A minibinder against a Gemmatimonadota ACT domain-containing protein

A phenylalanine on a loop between a helix and a strand is the landmark of this site, with leucines and arginines along the helix and a tryptophan on a strand beyond. The target is an ACT domain-containing protein from unclassified Gemmatimonadota, possibly just one domain of it.

Target sequence: MKQARTVTVRLEEELLTLGRACGVLRRHNLPIRDFAVVSNGHPGTWKLSCVIEAEDAALKGLVLQINNVIGVRETTVTPSFLSEVS

Starting binder, 68 residues: NEIRFSDDNRKYIINLLVKYAEKKGSPSEKLIKALQALYEAFKNGASSEKMFGYIIYAFDVIEEEEEQ

Computed backbone of the complex, before any changes:
């Protein structure tokens, strides 16, 4: 069963790290509904987030590949309904 | 071709790439052409899929040159 999940990646503020993470997303070709990169000068990291509708196995594969990117600090997956309410 | 990729975030990423090229001080012709193509695609309202392609290519050029 497909469910919308928010994948959040915290990565070092380094351009090549960002590019490699984006490349992983592109190669997995999963149905991404939203995509954003945020940097506000906080502790020297970027936050990449996307909303993906996919099976759990596909998401696990994506997360594993993102975590292999040098400079990725943390990858979290949360149900999108939790990120909707502030 | 179902990727949602806002104009604001496209501009943000383009600015990151441009700032990288400015800090290098002497960007290669290949990088300059990649950035020009990316910026033209942005101005022309290219699809999110095309924008990702141009962005990834610019990243690939940077990575290739950093390895040299």
């Amino acid at each position: 069963m497909k469910q919308a999940r928010t994948v959040t990646v915290r990565l070092e503020e380094e351009l090549l790290t960002l590019g490699r993470a984006c490349g992983v997303l592109r190669r997995h070709n999963l149905p991404i509904r939203d995509f954003a990169v945020v940097s506000n000068g906080h502790p020297g990291t970027w936050k990449l987030s996307c909303v993906i509708e996919a099976e759990d196995a596909a998401l696990k594969g994506l997360v594993l590949q993102i975590n292999n990117v040098i400079g990725v600090r943390e990858t979290t997956v949360t149900p999108s309904f939790l990120s909707e309410v502030s | 071709n179902e990727i949602r990729f806002s104009d604001d975030n496209r501009k943000y990423i383009i600015n990151l790439l441009v700032k990288y090229a400015e800090k290098k001080g002497s960007p290669s012709e290949k990088l300059i052409k990649a950035l020009q193509a990316l910026y033209e695609a942005f101005k022309n309202g290219a699809s999110s899929e095309k924008m990702f392609g141009y962005i990834i290519y610019a990243f690939d050029v940077i990575e290739e040159e950093e390895e040299q």

The binder meets the target with its N-terminal loop and its first and third helices. Each candidate is made from, and compared with, the best design so far, called the parent. All structures and binding outcomes here are computed, and none is measured.

Candidate 1. R4E changes a binder loop residue whose backbone hydrogen-bonds to that of target Phe35. Predicted binding is on par with the parent's, and the change is not kept. Glu4 retains the bond and adds one to target Asp34. Both use the main chain, which may explain why reversing the charge matters so little.

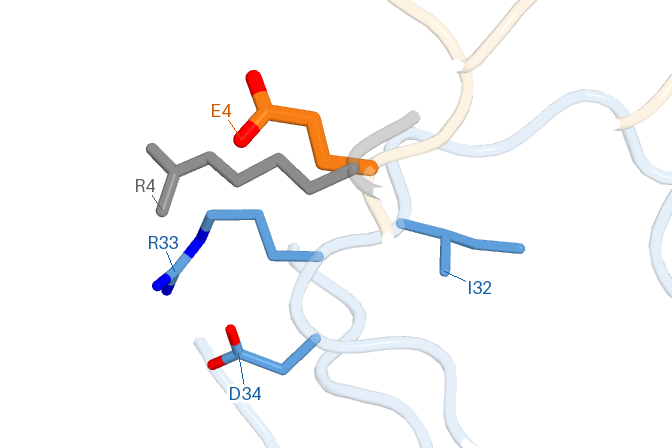
R4E near target Ile32, Arg33 and Asp34, with the old side chain gray, the new one orange and target residues blue. Only one of the repeated predictions is pictured each time, with dashes for its possible hydrogen bonds; the text goes by what most predictions agree on, which may be fewer bonds.

Candidate 2. Y12L and Y20I replace two helix 1 tyrosines, the first hydrogen-bonded to target Trp46, the second resting on target Leu15. The predicted outcome is a loss of affinity, so the parent stays. The binder cannot be placed reliably. Leucine cannot make the tyrosine's hydrogen bond, but either change could be responsible.

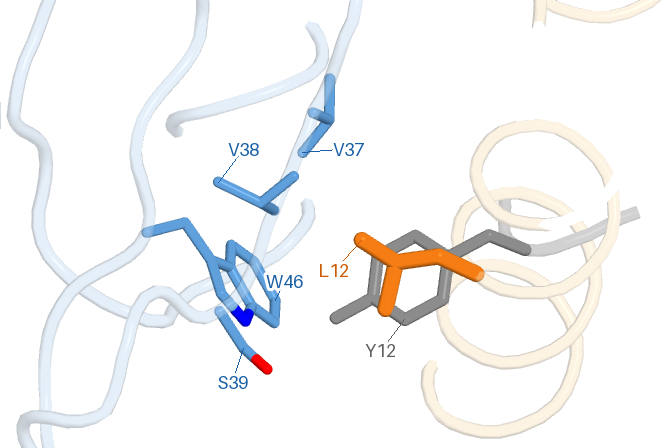
Y12L with target Val37, Val38, Ser39 and Trp46.

Candidate 3. G53D puts a side chain on helix 3 where glycine only grazes target Arg26. This boosts predicted binding greatly, and the candidate becomes the parent. Asp53 forms a salt bridge with Arg26, and binder Asn1 picks up hydrogen bonds and packing with target Asn29. Giving the arginine a charged partner is the likely source of the gain.

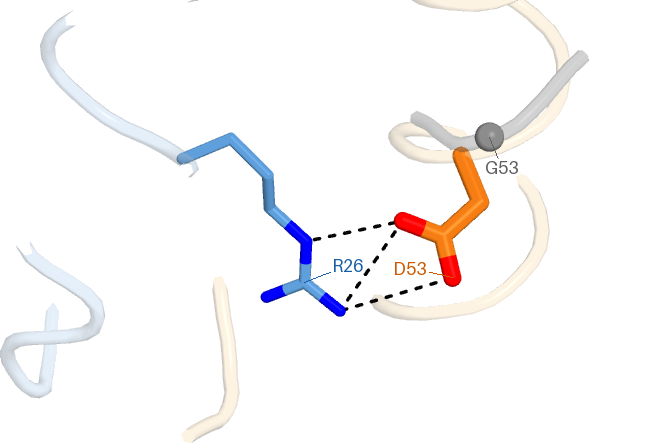
G53D with target Arg26.

Candidate 4. R4E returns alongside E66L. In this parent, Arg4 makes backbone bonds to target Ile32, Asp34 and Phe35 and lies against target Arg33, while Glu66 in helix 3 touches target Leu16. Modelled binding is better than the parent's, and both changes carry forward. The new residues keep the same partners. Leucine plausibly suits a hydrophobic neighbour better than glutamate does, and R4E was neutral earlier, but E66L is not tested alone.

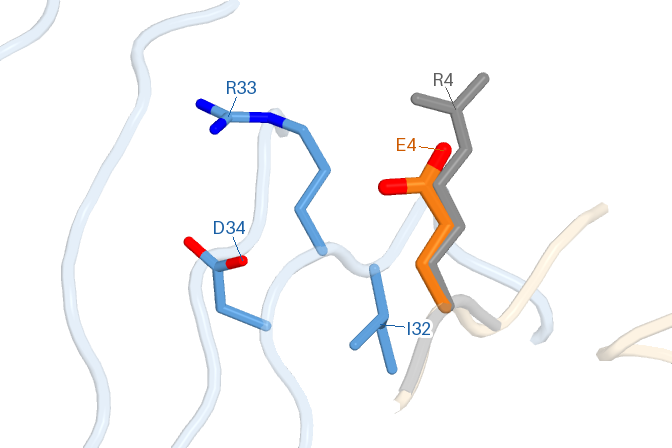
R4E with target Ile32, Arg33 and Asp34.

Candidate 5. E63M replaces a helix 3 glutamate that touches target Leu16 and forms a salt bridge with target Arg20. The prediction is a large loss of affinity, and Glu63 stays. Methionine packs against target Leu16 and Gly19 but offers Arg20 no charge, and binder Asn1 loses contacts too. Hydrophobic packing apparently cannot stand in for this ion pair.

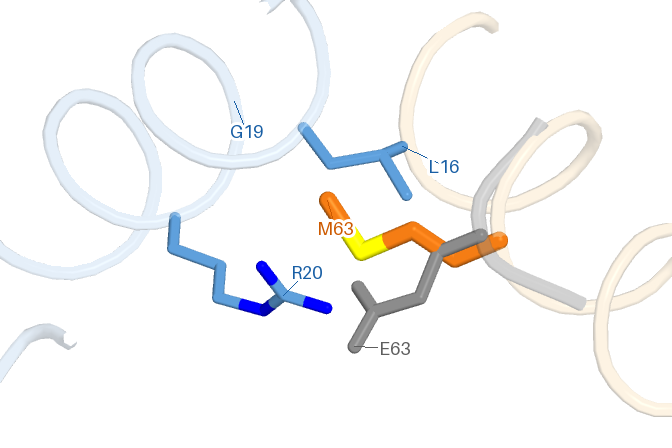
E63M with target Leu16, Gly19 and Arg20.

Candidate 6. E4R and D53G restore two starting residues, at the backbone pairing with the target loop and at the salt bridge to target Arg26. Together they sharply reduce predicted binding and are dropped. Arg4 keeps the pairing, but Gly53 hardly reaches Arg26, and binder Tyr12 loses its bond to target Trp46. Given candidates 1 and 3, the missing salt bridge is the likelier cause.

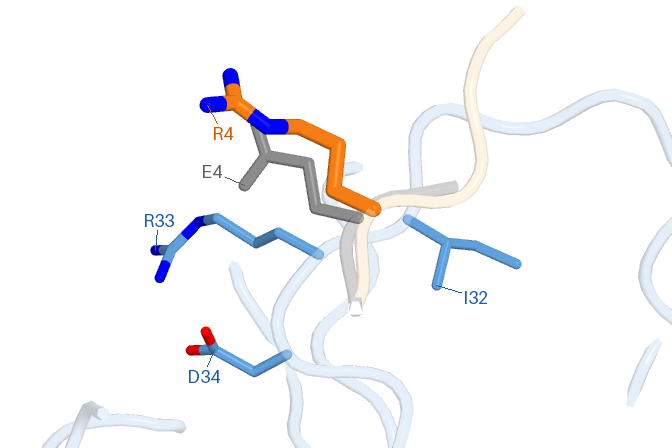
E4R with target Ile32, Arg33 and Asp34.

Candidate 7. F52V alters the helix 3 phenylalanine that sits against target Cys22, Arg26 and Phe35. Computed binding is far worse than the parent's, so Phe52 stays. No dependable arrangement of the complex emerges. Valine is hydrophobic but probably too short to span the target's helix and loop.

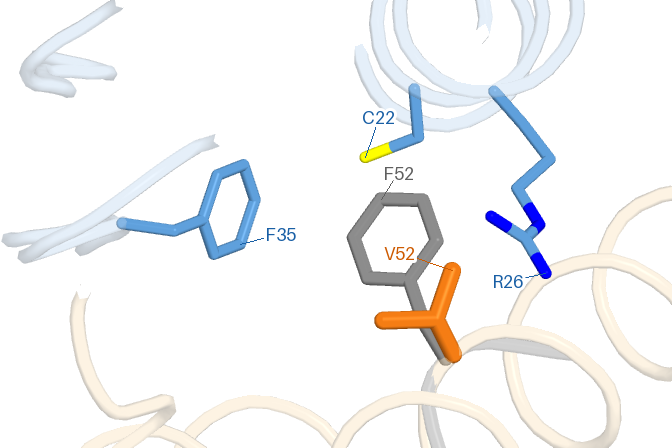
F52V, laid onto the earlier design's pose, with target Cys22, Arg26 and Phe35.

Candidate 8. F52D puts an acid in place of that same ring, among target Cys22, Arg26 and Phe35. Affinity is predicted to fall steeply, and the parent stands. Again the binder's placement is uncertain. Despite the nearby arginine, this spot seems to need nonpolar surface more than a countercharge.

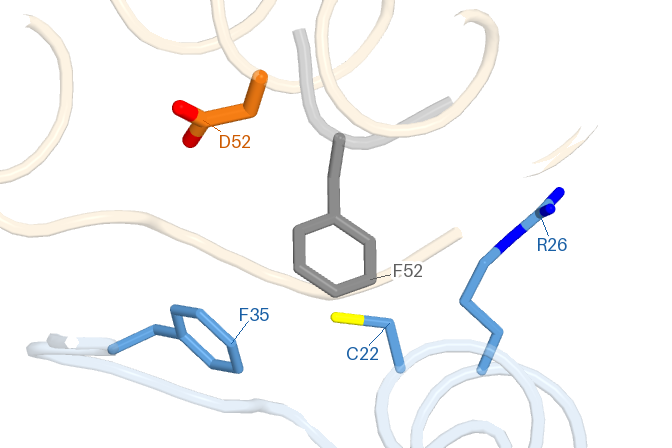
F52D with target Cys22, Arg26 and Phe35.

Candidate 9. F59M changes the helix 3 ring that covers target Leu15, Leu18 and Gly19. This greatly weakens modelled binding and is not kept. Methionine reaches Leu18 and Gly19 but not Leu15, which binder Leu17 now touches. Glycine leaves a flat patch on the target helix, which a phenyl ring probably covers better than a flexible chain.

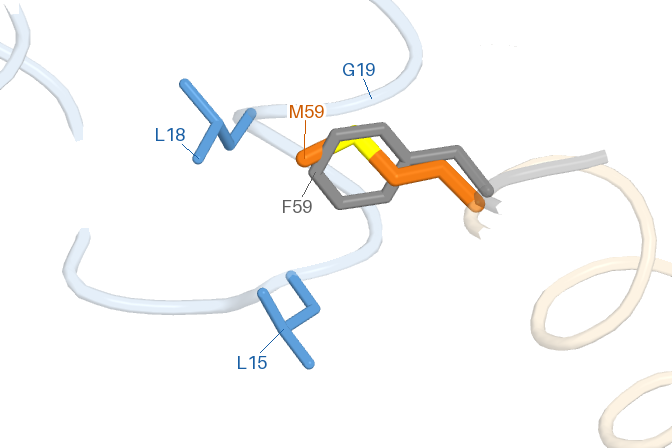
F59M with target Leu15, Leu18 and Gly19.

Candidate 10. F52W enlarges the ring lying against target Cys22, Arg26 and Phe35. Predicted binding is much poorer than the parent's, and Phe52 remains. Tryptophan keeps those partners and adds target Leu25, but binder Asn1 loses target Arg26, Leu30 and Pro31, and binder Glu4 comes close to the like-charged target Asp34. The extra bulk may displace the binder's N-terminal loop.

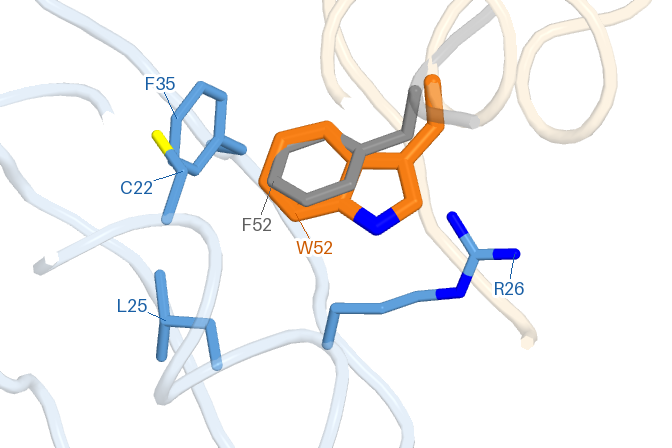
F52W with target Cys22, Leu25, Arg26 and Phe35.

Candidate 11. F5I replaces the binder loop's phenylalanine, which leans on target Phe35. A large loss of affinity is predicted, leaving the parent in place. Isoleucine still touches Phe35, but binder Asn1 loses backbone bonds to target Arg26 and Asn29, and binder Ile3 leaves Arg26. Ring-to-ring packing may help seat the whole loop.

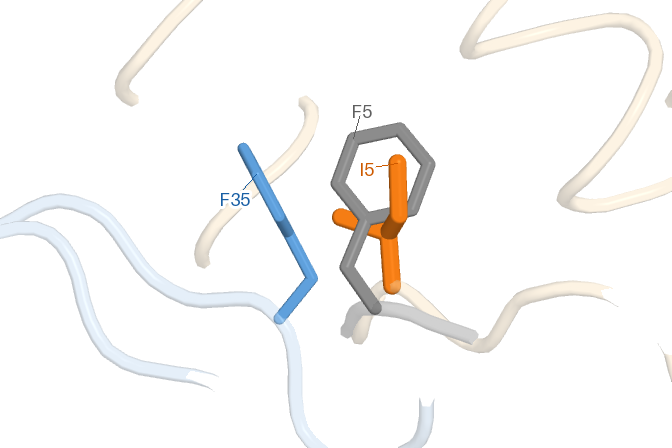
F5I with target Phe35.

Candidate 12. I13V and F59H change a helix 1 contact with target Val37 and the ring over target Leu15, Leu18 and Gly19. The pair cuts predicted binding sharply and is dropped. The complex is too uncertain to read contacts from. Polar histidine may suit the leucine patch poorly, though the shorter valine could also contribute.

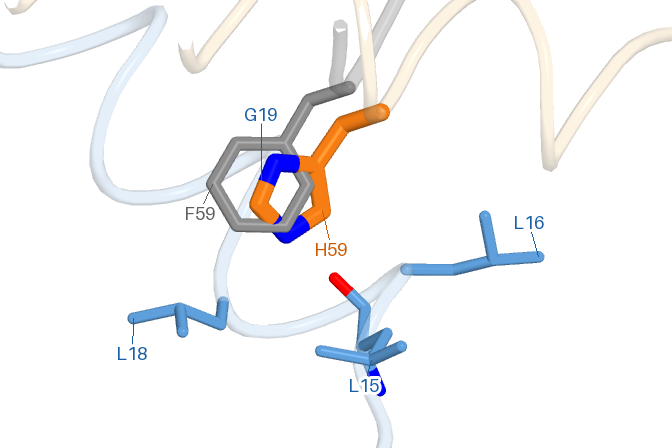
F59H with target Leu15, Leu16, Leu18 and Gly19.

Candidate 13. D53T and L66F replace the binder's partners for target Arg26 and Leu16, respectively. Modelled binding is far below the parent's, and neither is kept. Phe66 still touches Leu16, whereas Thr53 makes only glancing contact with Arg26, and binder Asn1 loses contacts. The broken salt bridge is the natural suspect, though the two changes are not separated.

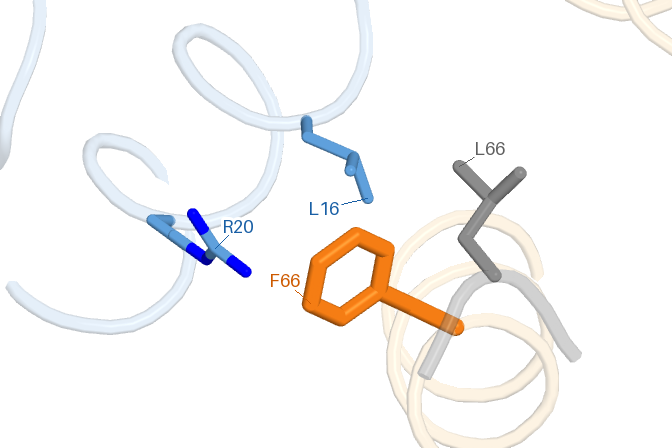
L66F with target Leu16 and Arg20.

Candidate 14. E2N changes a binder loop residue whose backbone bonds to that of target Ile32. The predicted outcome is a large drop in affinity, so Glu2 stays. The bond survives, but binder Asn1 loses contacts with target Arg26, Asn29 and Leu30. The contacts do not explain why this side chain matters so much.

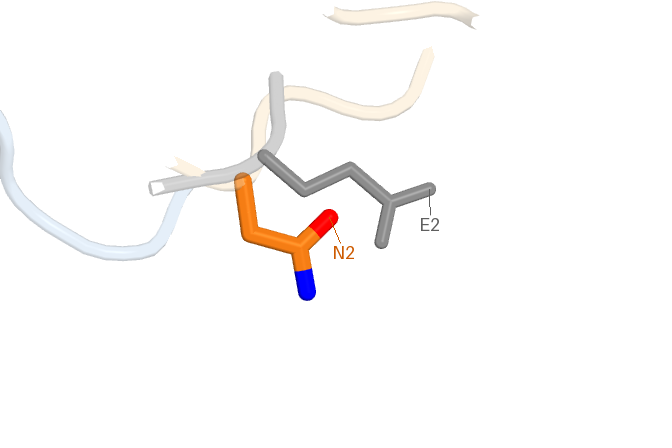
E2N, with no target residue close enough to be drawn.

Candidate 15. Y20N and F59W replace two binder rings that both touch target Leu15, the latter also covering target Leu18 and Gly19. They greatly reduce computed binding, and the parent stands. No trustworthy pose results. Asparagine offers little nonpolar surface and tryptophan may be too bulky, but the blame cannot be divided.

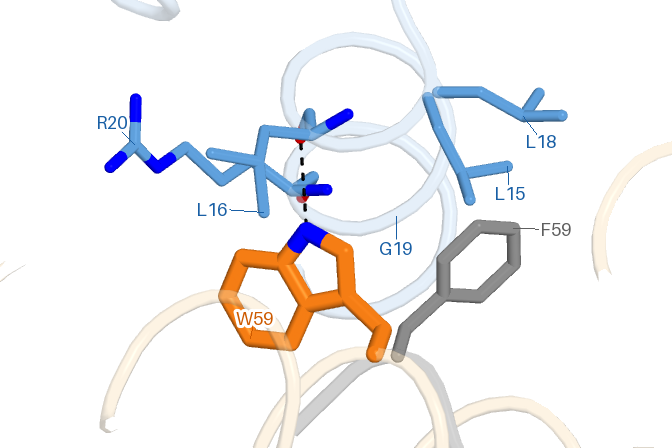
F59W with target Leu15, Leu16, Leu18, Gly19 and Arg20.

Candidate 16. N9T changes a helix 1 asparagine that touches target Ala36 and hydrogen-bonds to the backbone of target Val37. Predicted binding is better than the parent's, and this becomes the new parent. Threonine gives up the bond but packs against target Phe35 and Ala36, and binder Ile13 also reaches Phe35. Its methyl group probably suits this nonpolar corner better than an amide.

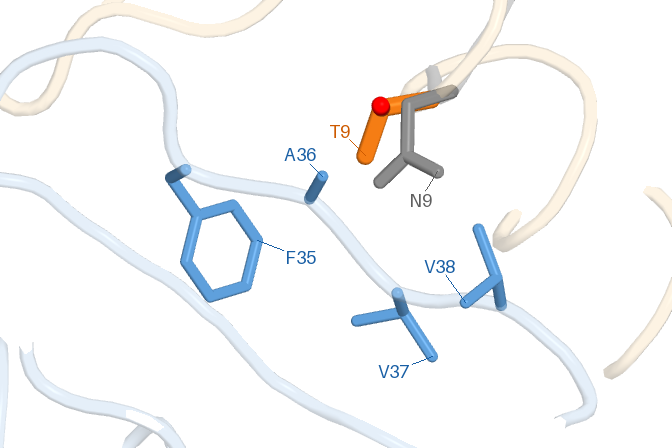
N9T with target Phe35, Ala36, Val37 and Val38.

Candidate 17. Y12R and F52W come together. Binder Tyr12 lies on target Val37 and Val38 and bonds to Trp46, while binder Phe52 meets target Cys22, Arg26 and Phe35. The prediction is a large loss of affinity, and both are dropped. Arg12 bonds to target Ser39 and the Val37 backbone instead of Trp46. Trp52 adds target Leu25, while binder Asn1 and Ile3 lose contacts, so disturbances at both places may contribute.

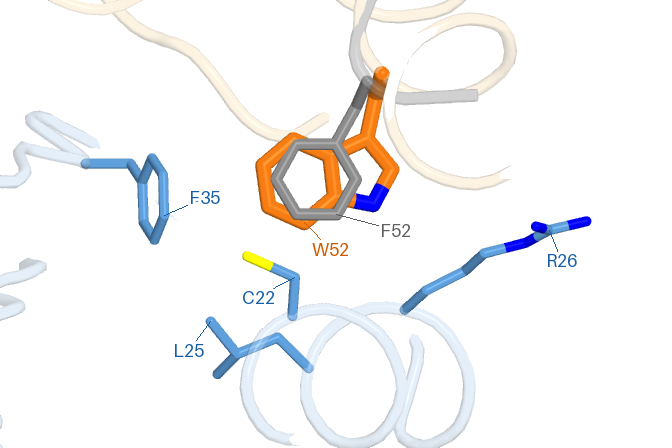
F52W with target Cys22, Leu25, Arg26 and Phe35.

Candidate 18. F52W is now made alone in the Thr9 parent, at the ring touching target Cys22, Arg26 and Phe35. It reduces predicted binding and is not kept. Tryptophan again reaches target Leu25, while binder Asn1 loses its bond to Arg26 and binder Ile13 leaves Phe35. The space seems sized for phenylalanine.

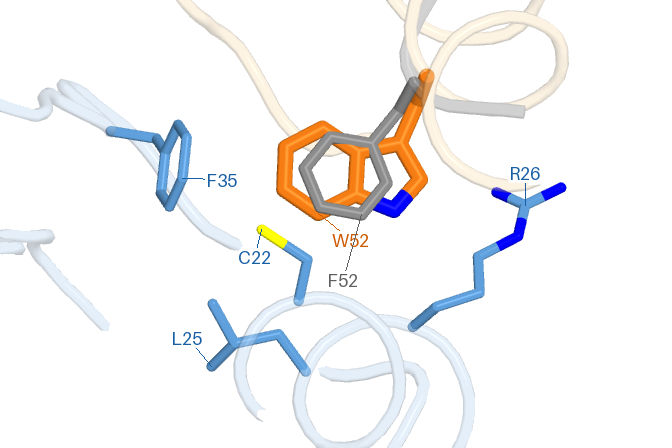
F52W with target Cys22, Leu25, Arg26 and Phe35.

Candidate 19. Y12R alone replaces the tyrosine touching target Val37, Val38 and Trp46. Modelled binding is worse than the parent's, so Tyr12 stays. Arginine bonds to the Val37 backbone and touches Val38 but misses Trp46. Tyrosine's combination of ring and hydroxyl appears to fit these strands better.

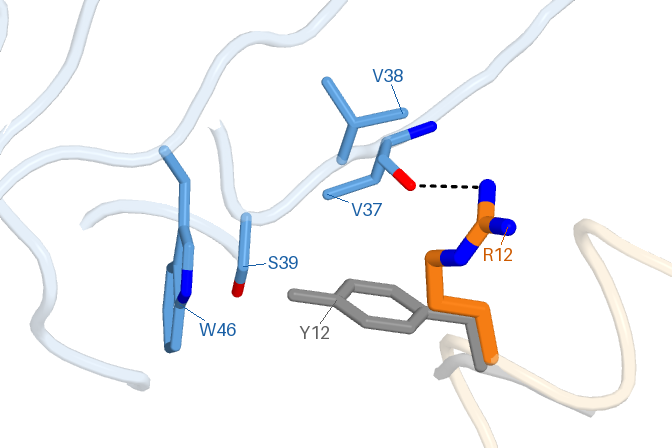
Y12R with target Val37, Val38, Ser39 and Trp46.

The best design is candidate 16, carrying R4E, N9T, G53D and E66L. Its interface is confidently modelled, and its predicted binding is far better than that of the starting binder.

Final sequence: NEIEFSDDTRKYIINLLVKYAEKKGSPSEKLIKALQALYEAFKNGASSEKMFDYIIYAFDVIEEELEQ

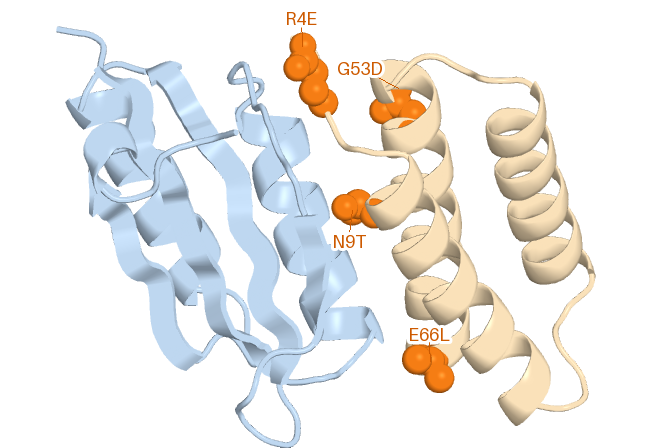
The final complex, with the target pale blue, the binder pale orange and side chains that differ from the start as orange spheres.

Against this target, the predictions favor a hydrophobic centre flanked by acids. Binder Asp53 and Glu63 pair with target Arg26 and Arg20, joined in the final model by binder Glu49 and Glu67, respectively. Phenylalanine is preferred at binder position 5 against target Phe35, at 52 between target Cys22 and Phe35, and at 59 over target Leu15, Leu18 and Gly19. Along the target's strands, the binder fares best with threonine at 9 and tyrosine at 12, and leucine at 66 is a plausible match for target Leu16.

The binder's N-terminal loop pairs with the target loop through its backbone, accepting either arginine or glutamate at position 4 but preferring glutamate to asparagine at 2. The predictions argue against neutralizing Asp53 or Glu63, shrinking any of the three phenylalanines, or putting a charge or a larger ring at 52, even when the replacement touches more of the target.